Side-chain requirements for a nanobody against the GAIN-B domain of adhesion G protein-coupled receptor E3

The surface that the nanobody covers on the GAIN-B domain of human adhesion G protein-coupled receptor E3 is built mainly from β-strands, with charged loops alongside. It offers both hydrophobic side chains to pack against and polar groups for hydrogen bonding. All structures and outcomes described here are computed predictions, not experimental measurements.

Target sequence: KVLKIQNDSVAIETQAITDNCSEERKTFNLNVQMNSMDIRCSDIIQGDTQGPSAIAFISYSSLGNIINATFFEEMDKKDQVYLNSQVVSAAIGPKRNVSLSKSVTLTFQHVKMTPSTKKVFCVYWKSTGQGSQWSRDGCFLIHVNKSHTMCNCSHLSSFAVLMALTSQE

Starting nanobody sequence: QVQLQESGGGLVQAGGSLRLSCAASGFISGIIVTGWYRQAPGKEREFVAAILRSGNSFYADSVKGRFTISRDNAKNTVYLQMNSLKPEDTAVYYCAAVVRLRSGDEFYWGQGTQVTVSS

This is the structural model for those sequences.
Amino acid sequence: KVLKIQNDSVAIETQAITDNCSEERKTFNLNVQMNSMDIRCSDIIQGDTQGPSAIAFISYSSLGNIINATFFEEMDKKDQVYLNSQVVSAAIGPKRNVSLSKSVTLTFQHVKMTPSTKKVFCVYWKSTGQGSQWSRDGCFLIHVNKSHTMCNCSHLSSFAVLMALTSQE
Amino acid sequence: QVQLQESGGGLVQAGGSLRLSCAASGFISGIIVTGWYRQAPGKEREFVAAILRSGNSFYADSVKGRFTISRDNAKNTVYLQMNSLKPEDTAVYYCAAVVRLRSGDEFYWGQGTQVTVSS
Repeated sequence: KVLKIQNDSVAIETQAITDNCSEERKTFNLNVQMNSMDIRCSDIIQGDTQGPSAIAFISYSSLGNIINATFFEEMDKKDQVYLNSQVVSAAIGPKRNVSLSKSVTLTFQHVKMTPSTKKVFCVYWKSTGQGSQWSRDGCFLIHVNKSHTMCNCSHLSSFAVLMALTSQE
Repeated sequence: QVQLQESGGGLVQAGGSLRLSCAASGFISGIIVTGWYRQAPGKEREFVAAILRSGNSFYADSVKGRFTISRDNAKNTVYLQMNSLKPEDTAVYYCAAVVRLRSGDEFYWGQGTQVTVSS
């Protein structure tokens, strides 16, 4: 069962998780706008997972104007860093009492075609007691071309692609 | 600097198999992803497969089920096992490593190895 919802602010796809991942190769593929997410069933279902659940993939039209590249604190301030994707989110619910490690593969359509950029940051929205920011920890660049970036991240969170031009010397 | 050396290319009949190797040297501790790309004459270089340090692997749709990427950490070598080869798999195959730098993730490329699949 696949449910899709879209308005001016968000696009959402949800899929039901109704089994226990007896097939270890099973992968959920969700698509919103021109962005996609793959997550292996085995990366979702661990331990006590017999009840019904759902996975959601959300894309936001304008959230990147608010949680933008200035929240990236790992970069030299001399570099021009910009957000080159929509912000997207992955969620699973209802949540269980046990916190489990999750991994998602994301393919983002670039907002701006970038045939010569050399600096790409696959990031997730990290919330701490001291604030929130874009972080590269646990996110890995798989491949990139002028129109798309593929990232693998060990989080269920919000994600984006940031870019900078190289060489400030 | 990361240096990548491919080997294992050659001529093979359709339906056959080849195993490509990519040995890495230099700043290998910075490598977060190693993968394979290919480029046929007159076409753009395209993604084939990648493997994370964790062992998680990723494949282009055109090679899923036929190609397997793996690695041997002791030898700093990544392999591409190519089975059920087709003439459209003919290309120069390049090893690529993604190195994590504070200034961004950057690709380093090998010299390439020719794979030719005859019908």

Residues are numbered sequentially along each chain, not by an antibody scheme. Every swap is in the nanobody, and each variant is made from, and compared with, the best design so far.

The predicted effect of Val33→Thr/Leu101→Phe on binding is favorable. In CDR1, Val33 only grazes the target, whereas the similarly sized threonine hydrogen-bonds to the backbone of target Leu141. In CDR3, residue 101 bonds to target Arg136 through its backbone both before and after. The new hydrogen bond is a plausible source of the gain, although the swaps are not separated. Both are carried forward.

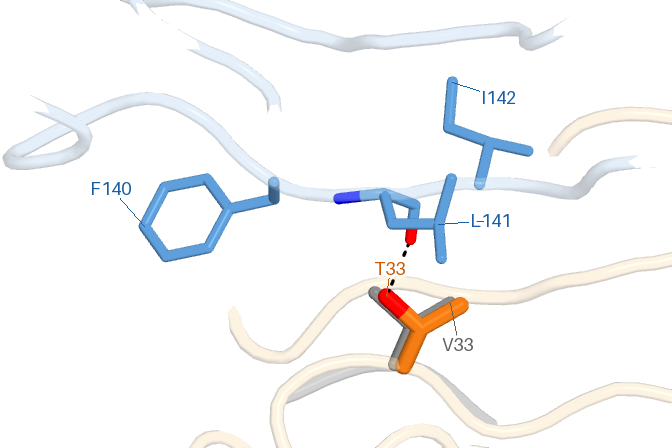
Val33→Thr beside target Phe140, Leu141 and Ile142, with the old side chain gray, the new one orange and the target blue. Only one of the repeated predictions is pictured each time, with dashes for its possible hydrogen bonds; the discussion ignores those that don't recur across predictions.

With Leu52→Glu, the nanobody is predicted to bind about as well as before. This CDR2 leucine rests against target Phe140 and Asn152; glutamate packs against Phe140 and Ile142 and hydrogen-bonds to Asn152. The cost of desolvating a carboxylate may offset that bond, and leucine stays.

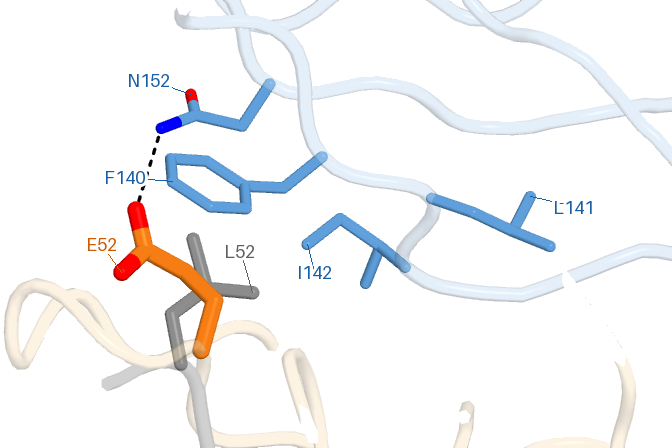
Leu52→Glu with target Phe140, Ile142 and Asn152.

The Val98→Ile variant shows slightly better predicted binding. Both side chains, in CDR3, lie against target Leu141, so the extra carbon may simply fill an existing hydrophobic contact more fully. Ile98 is kept.

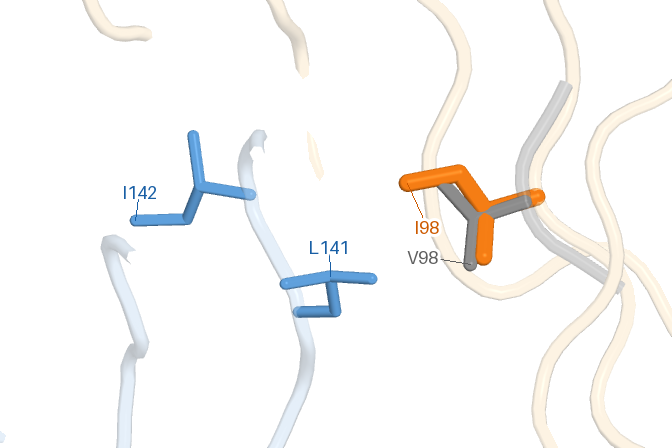
Val98→Ile with target Leu141 and Ile142.

According to the model, Asn56→Val/Arg100→Trp probably leaves recognition of the target intact. In CDR2, position 56 trades a hydrogen bond with target Ser103 for packing against Arg40. In CDR3, Arg100 bonds to the backbone of target Arg136 and Cys139, but holds its positive charge near that of Arg136. Tryptophan removes both the bonds and the charge, and lies against Arg136 and Phe140. Gains and losses may cancel, and neither swap is adopted.

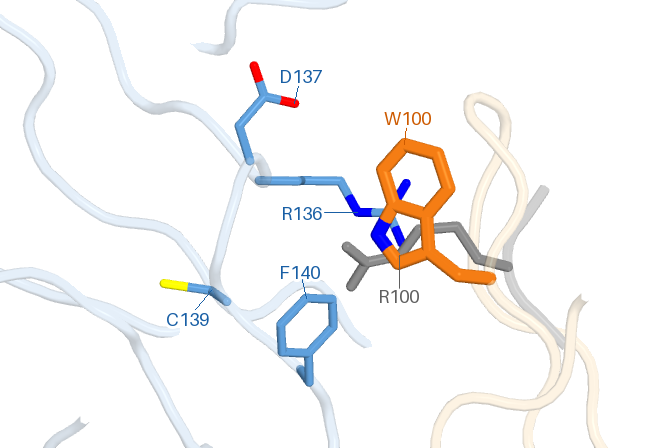
Arg100→Trp with target Arg136, Cys139 and Phe140.

Applied to the best design so far, Thr33→Ile/Phe101→Leu strongly disfavors predicted binding. Isoleucine touches target Ile142 but has no hydroxyl for the Leu141 backbone, and the nanobody's Ile98 also loses its contact with Leu141. Residue 101 keeps its backbone bond, which points to position 33 as the likelier cause without proving it. The pair is discarded.

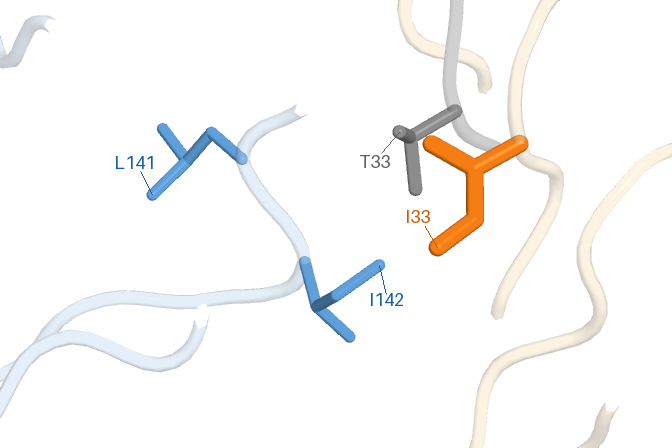
Thr33→Ile with target Leu141 and Ile142.

The computed effect of Phe58→Tyr is neutral. This CDR2 ring covers target Thr105, Ile142, Met150 and Asn152. Tyrosine retains most of that packing and hydrogen-bonds to Thr105 and Asn152, perhaps only replacing bonds that these groups would make with water. Phe58 remains.

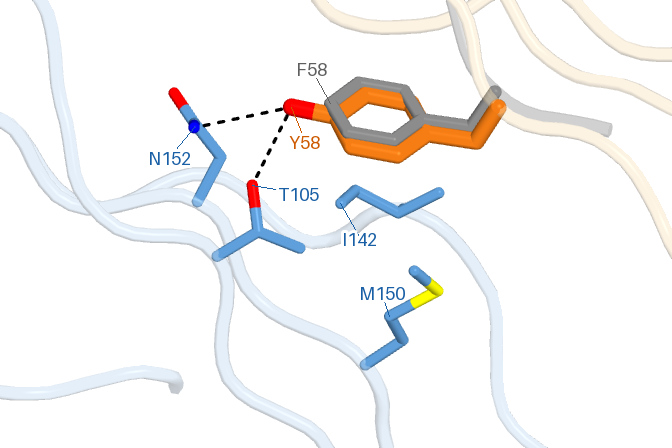
Phe58→Tyr with target Thr105, Ile142, Met150 and Asn152.

With Thr33→Met, the nanobody is predicted to bind far worse. Methionine reaches target Phe140 but forfeits the bond to the Leu141 backbone. The nanobody shifts on the surface, with its Leu52 leaving target Asn152 and its Phe58 leaving Thr105. This single swap suggests that position 33 needs a small side chain, preferably one that can bond to the strand, and threonine is retained.

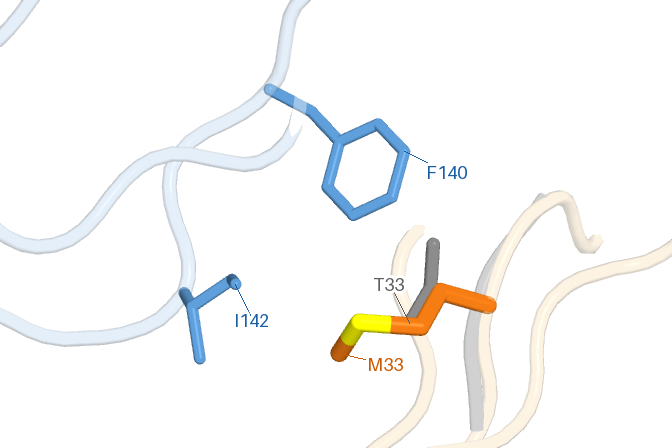
Thr33→Met with target Phe140 and Ile142, the old nanobody overlaid on the new pose.

The Arg100→Asp/Asp105→Tyr variant shows slightly poorer predicted binding. Within CDR3, the salt bridge to target Arg136 passes from position 105 to position 100, while Tyr105 settles against target Val120 and Leu141. The relocated bridge and the ring may not quite repay the loss of the original bridge and of Arg100's hydrogen bonds. Both swaps are dropped.

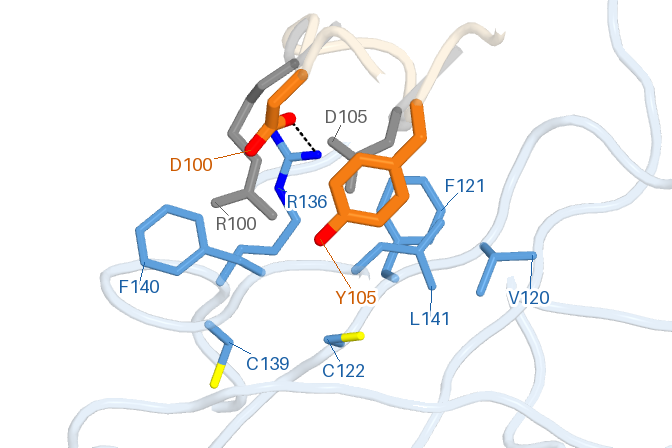
Arg100→Asp/Asp105→Tyr with target Val120, Arg136, Cys139 and Leu141.

In the model, Arg100→Phe probably leaves recognition unchanged. Like tryptophan, phenylalanine gives up the bonds to the target backbone but still lies against target Arg136, without charge repulsion. An aromatic ring thus seems an even exchange here, and arginine stays.

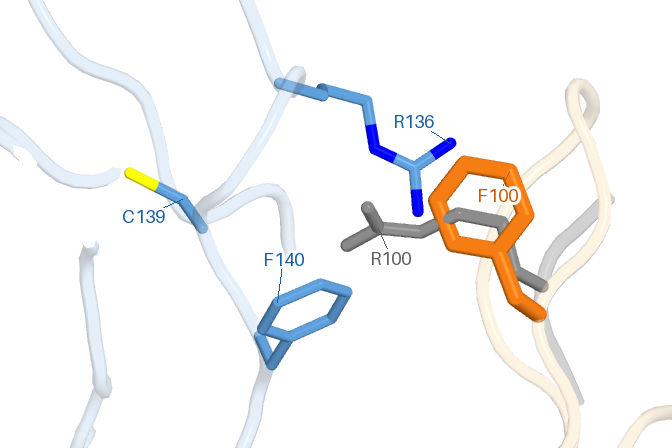
Arg100→Phe with target Arg136, Cys139 and Phe140.

Introduced into the best design so far, Asp105→Lys disfavors predicted binding. Reversing the charge breaks the salt bridge with target Arg136, and the lysine turns to the backbone of target Glu169. The nanobody's Phe101 also loses its bond to Arg136. An acid at position 105 appears to help hold CDR3 against this arginine, and aspartate is kept.

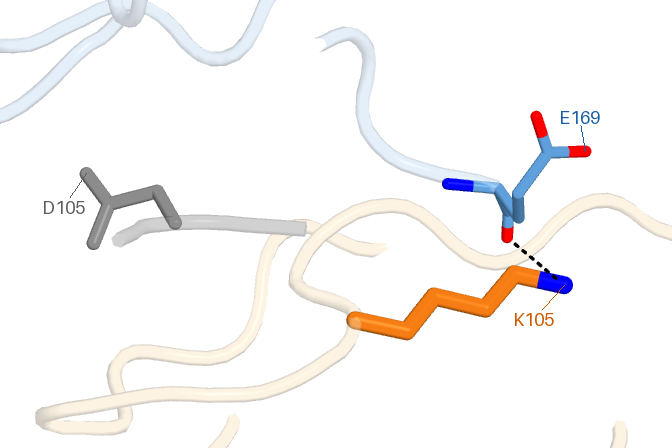
Asp105→Lys with target Glu169, the old nanobody overlaid on the new pose.

The modelled effect of Leu52→Lys/Asn56→Thr is slightly detrimental. Lysine adds a hydrogen bond to target Asn152 and lays its chain along Phe140 and Ile142, but threonine loses asparagine's bond to target Ser103 and scarcely reaches Arg40. The contacts do not settle which swap is responsible, and neither is retained.

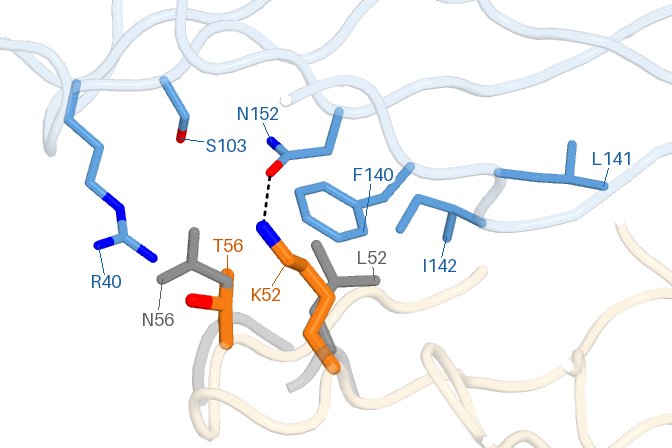
Leu52→Lys/Asn56→Thr with target Arg40, Ser103, Phe140, Ile142 and Asn152.

With Gly104→Met, the nanobody is expected to bind much as before. This CDR3 glycine hardly meets the target, while methionine packs against target Lys119. The nanobody's Arg100 and Phe101, however, lose their hydrogen bonds with target Arg136, which may cancel the benefit. Glycine remains.

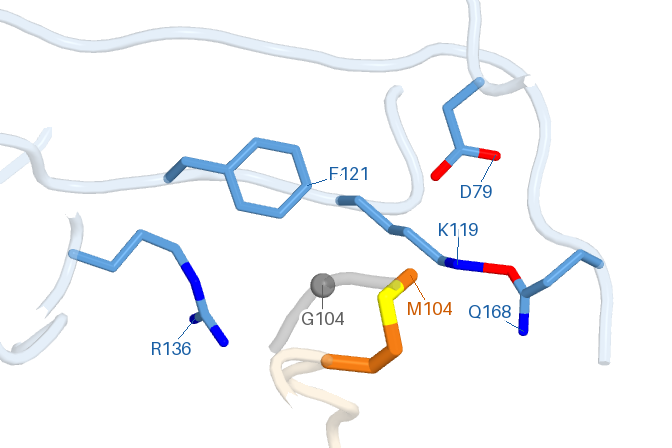
Gly104→Met with target Lys119, Phe121 and Arg136.

The Ile28→Thr/Asn56→Thr variant shows essentially unchanged predicted binding. Position 28 in CDR1 makes no lasting contact in either form, and Thr56 again lacks the bond to target Ser103, which therefore seems dispensable. The variant is set aside.

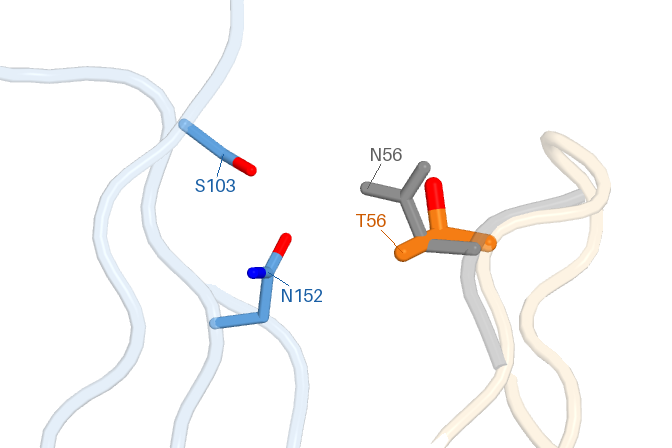
Asn56→Thr with target Ser103 and Asn152.

According to the model, Leu52→Gln/Phe101→Asp probably impairs recognition. The swapped residues' own contacts do not explain this: glutamine still touches target Asn152, and Asp101 keeps the backbone bond to target Arg136. The nanobody's Phe58 does lose its packing against target Met150 and Asn152, so the cost may be indirect. Neither swap is kept.

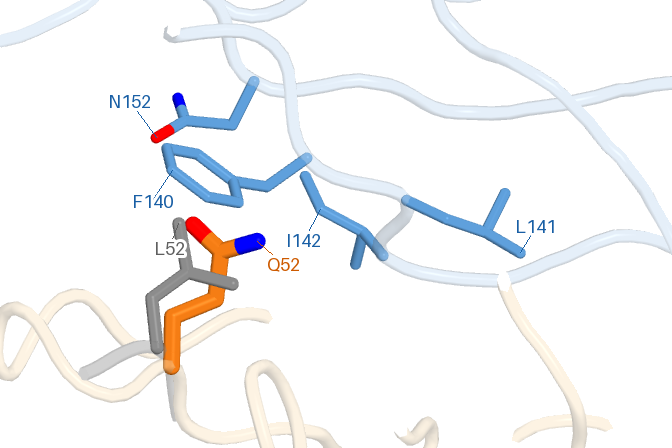
Leu52→Gln with target Phe140, Ile142 and Asn152.

Applied to the best design so far, Phe107→Trp is neutral for predicted binding. This CDR3 phenylalanine spans target Leu141 and Val144, whereas tryptophan contacts only Leu141. The larger ring apparently finds no extra surface to cover and is not adopted.

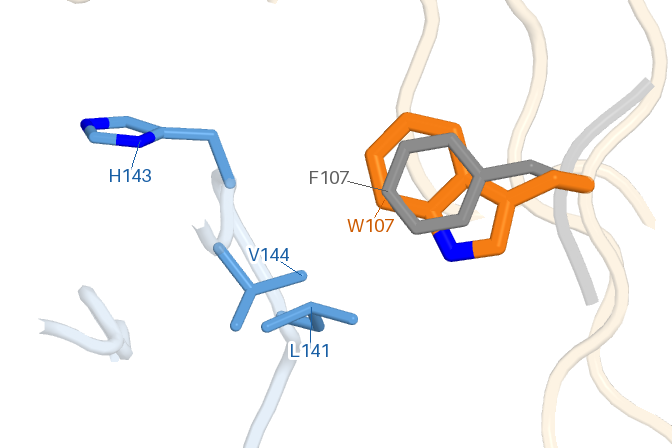
Phe107→Trp with target Leu141, His143 and Val144.

The predicted effect of Phe107→Tyr is slightly favorable. The ring leaves target Leu141 but stays against Val144 and gains a hydrogen bond to its backbone. The nanobody's Asp105 meanwhile packs against Leu141 and pairs its backbone with that of target Val120. These contacts together may account for the small gain, and Tyr107 is carried forward.

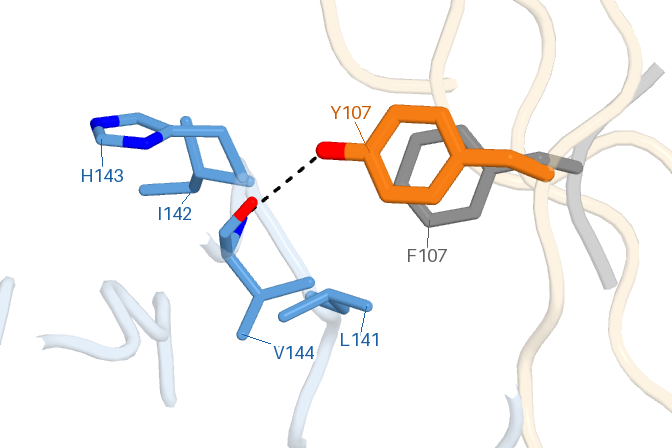
Phe107→Tyr with target Leu141, His143 and Val144.

With Leu52→Arg/Tyr107→Pro, the nanobody is predicted to bind about equally well. Arginine keeps leucine's contacts, reaches target Ile142 and hydrogen-bonds to Asn152. Proline abandons target Val144 and only brushes Ser116. Either one swap compensates for the other or the ring at position 107 contributes only modestly. The pair is not taken up.

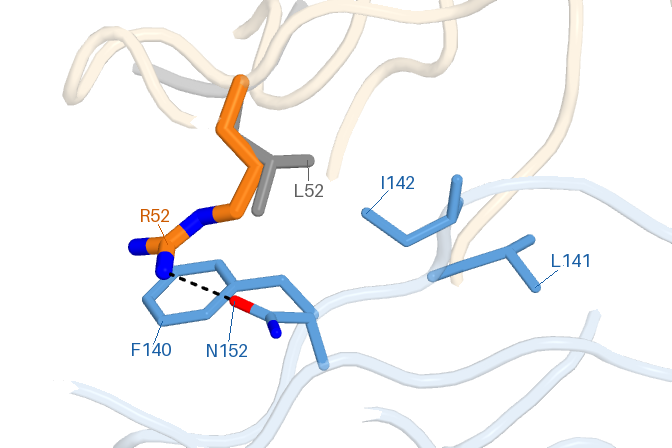
Leu52→Arg with target Phe140, Ile142 and Asn152.

The Leu52→Lys variant shows little change in predicted binding. Like arginine, lysine keeps contact with target Phe140 and Asn152 and adds packing against Ile142 and a bond to Asn152. Since glutamate is also neutral in effect, charge seems to matter little here, and leucine stays.

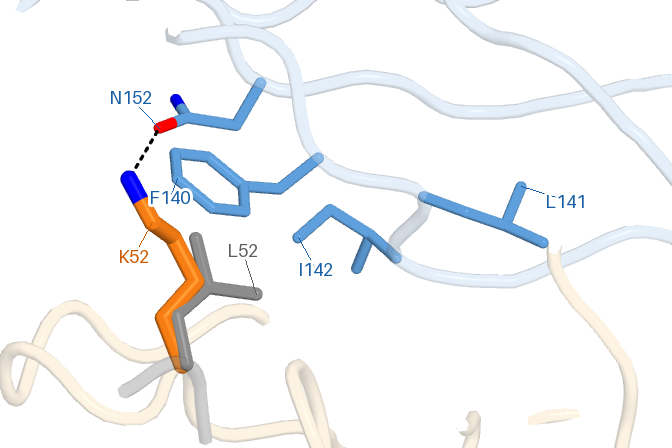
Leu52→Lys with target Phe140, Ile142 and Asn152.

The best design overall carries Val33→Thr/Val98→Ile/Leu101→Phe/Phe107→Tyr. It is predicted to bind far better than the starting nanobody, and its interface is modelled with confidence.

Final nanobody sequence: QVQLQESGGGLVQAGGSLRLSCAASGFISGIITTGWYRQAPGKEREFVAAILRSGNSFYADSVKGRFTISRDNAKNTVYLQMNSLKPEDTAVYYCAAIVRFRSGDEYYWGQGTQVTVSS

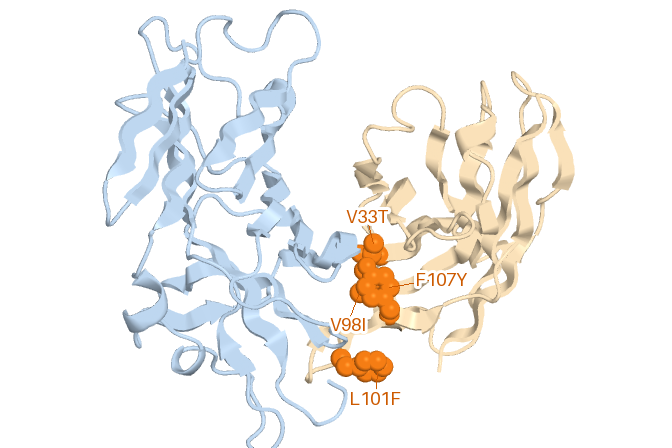
The final complex, with the target pale blue, the nanobody pale orange and the side chains that differ from the start as orange spheres.

The predictions favor a binder that engages both the backbone and the side chains of the target strand from Cys139 to Val144. The clearest preference is for a small, hydrogen-bonding threonine at nanobody position 33, facing the backbone of target Leu141. Isoleucine at 98 and tyrosine at 107 add small gains along the same strand, and aspartate is preferred at 105, opposite target Arg136. Phe101 belongs to the favored design, but its own contribution is never isolated. Further packing comes from an aromatic ring at 58 and from the nanobody's untested Ile32, Tyr37 and Phe47. Position 52 accepts long side chains of either charge, and position 100 accepts arginine or an aromatic ring, while extra hydrogen bonds to target Asn152 bring no evident benefit. The changes to avoid, on these predictions, are a positive charge at 105 and, above all, a larger hydrophobic side chain at 33.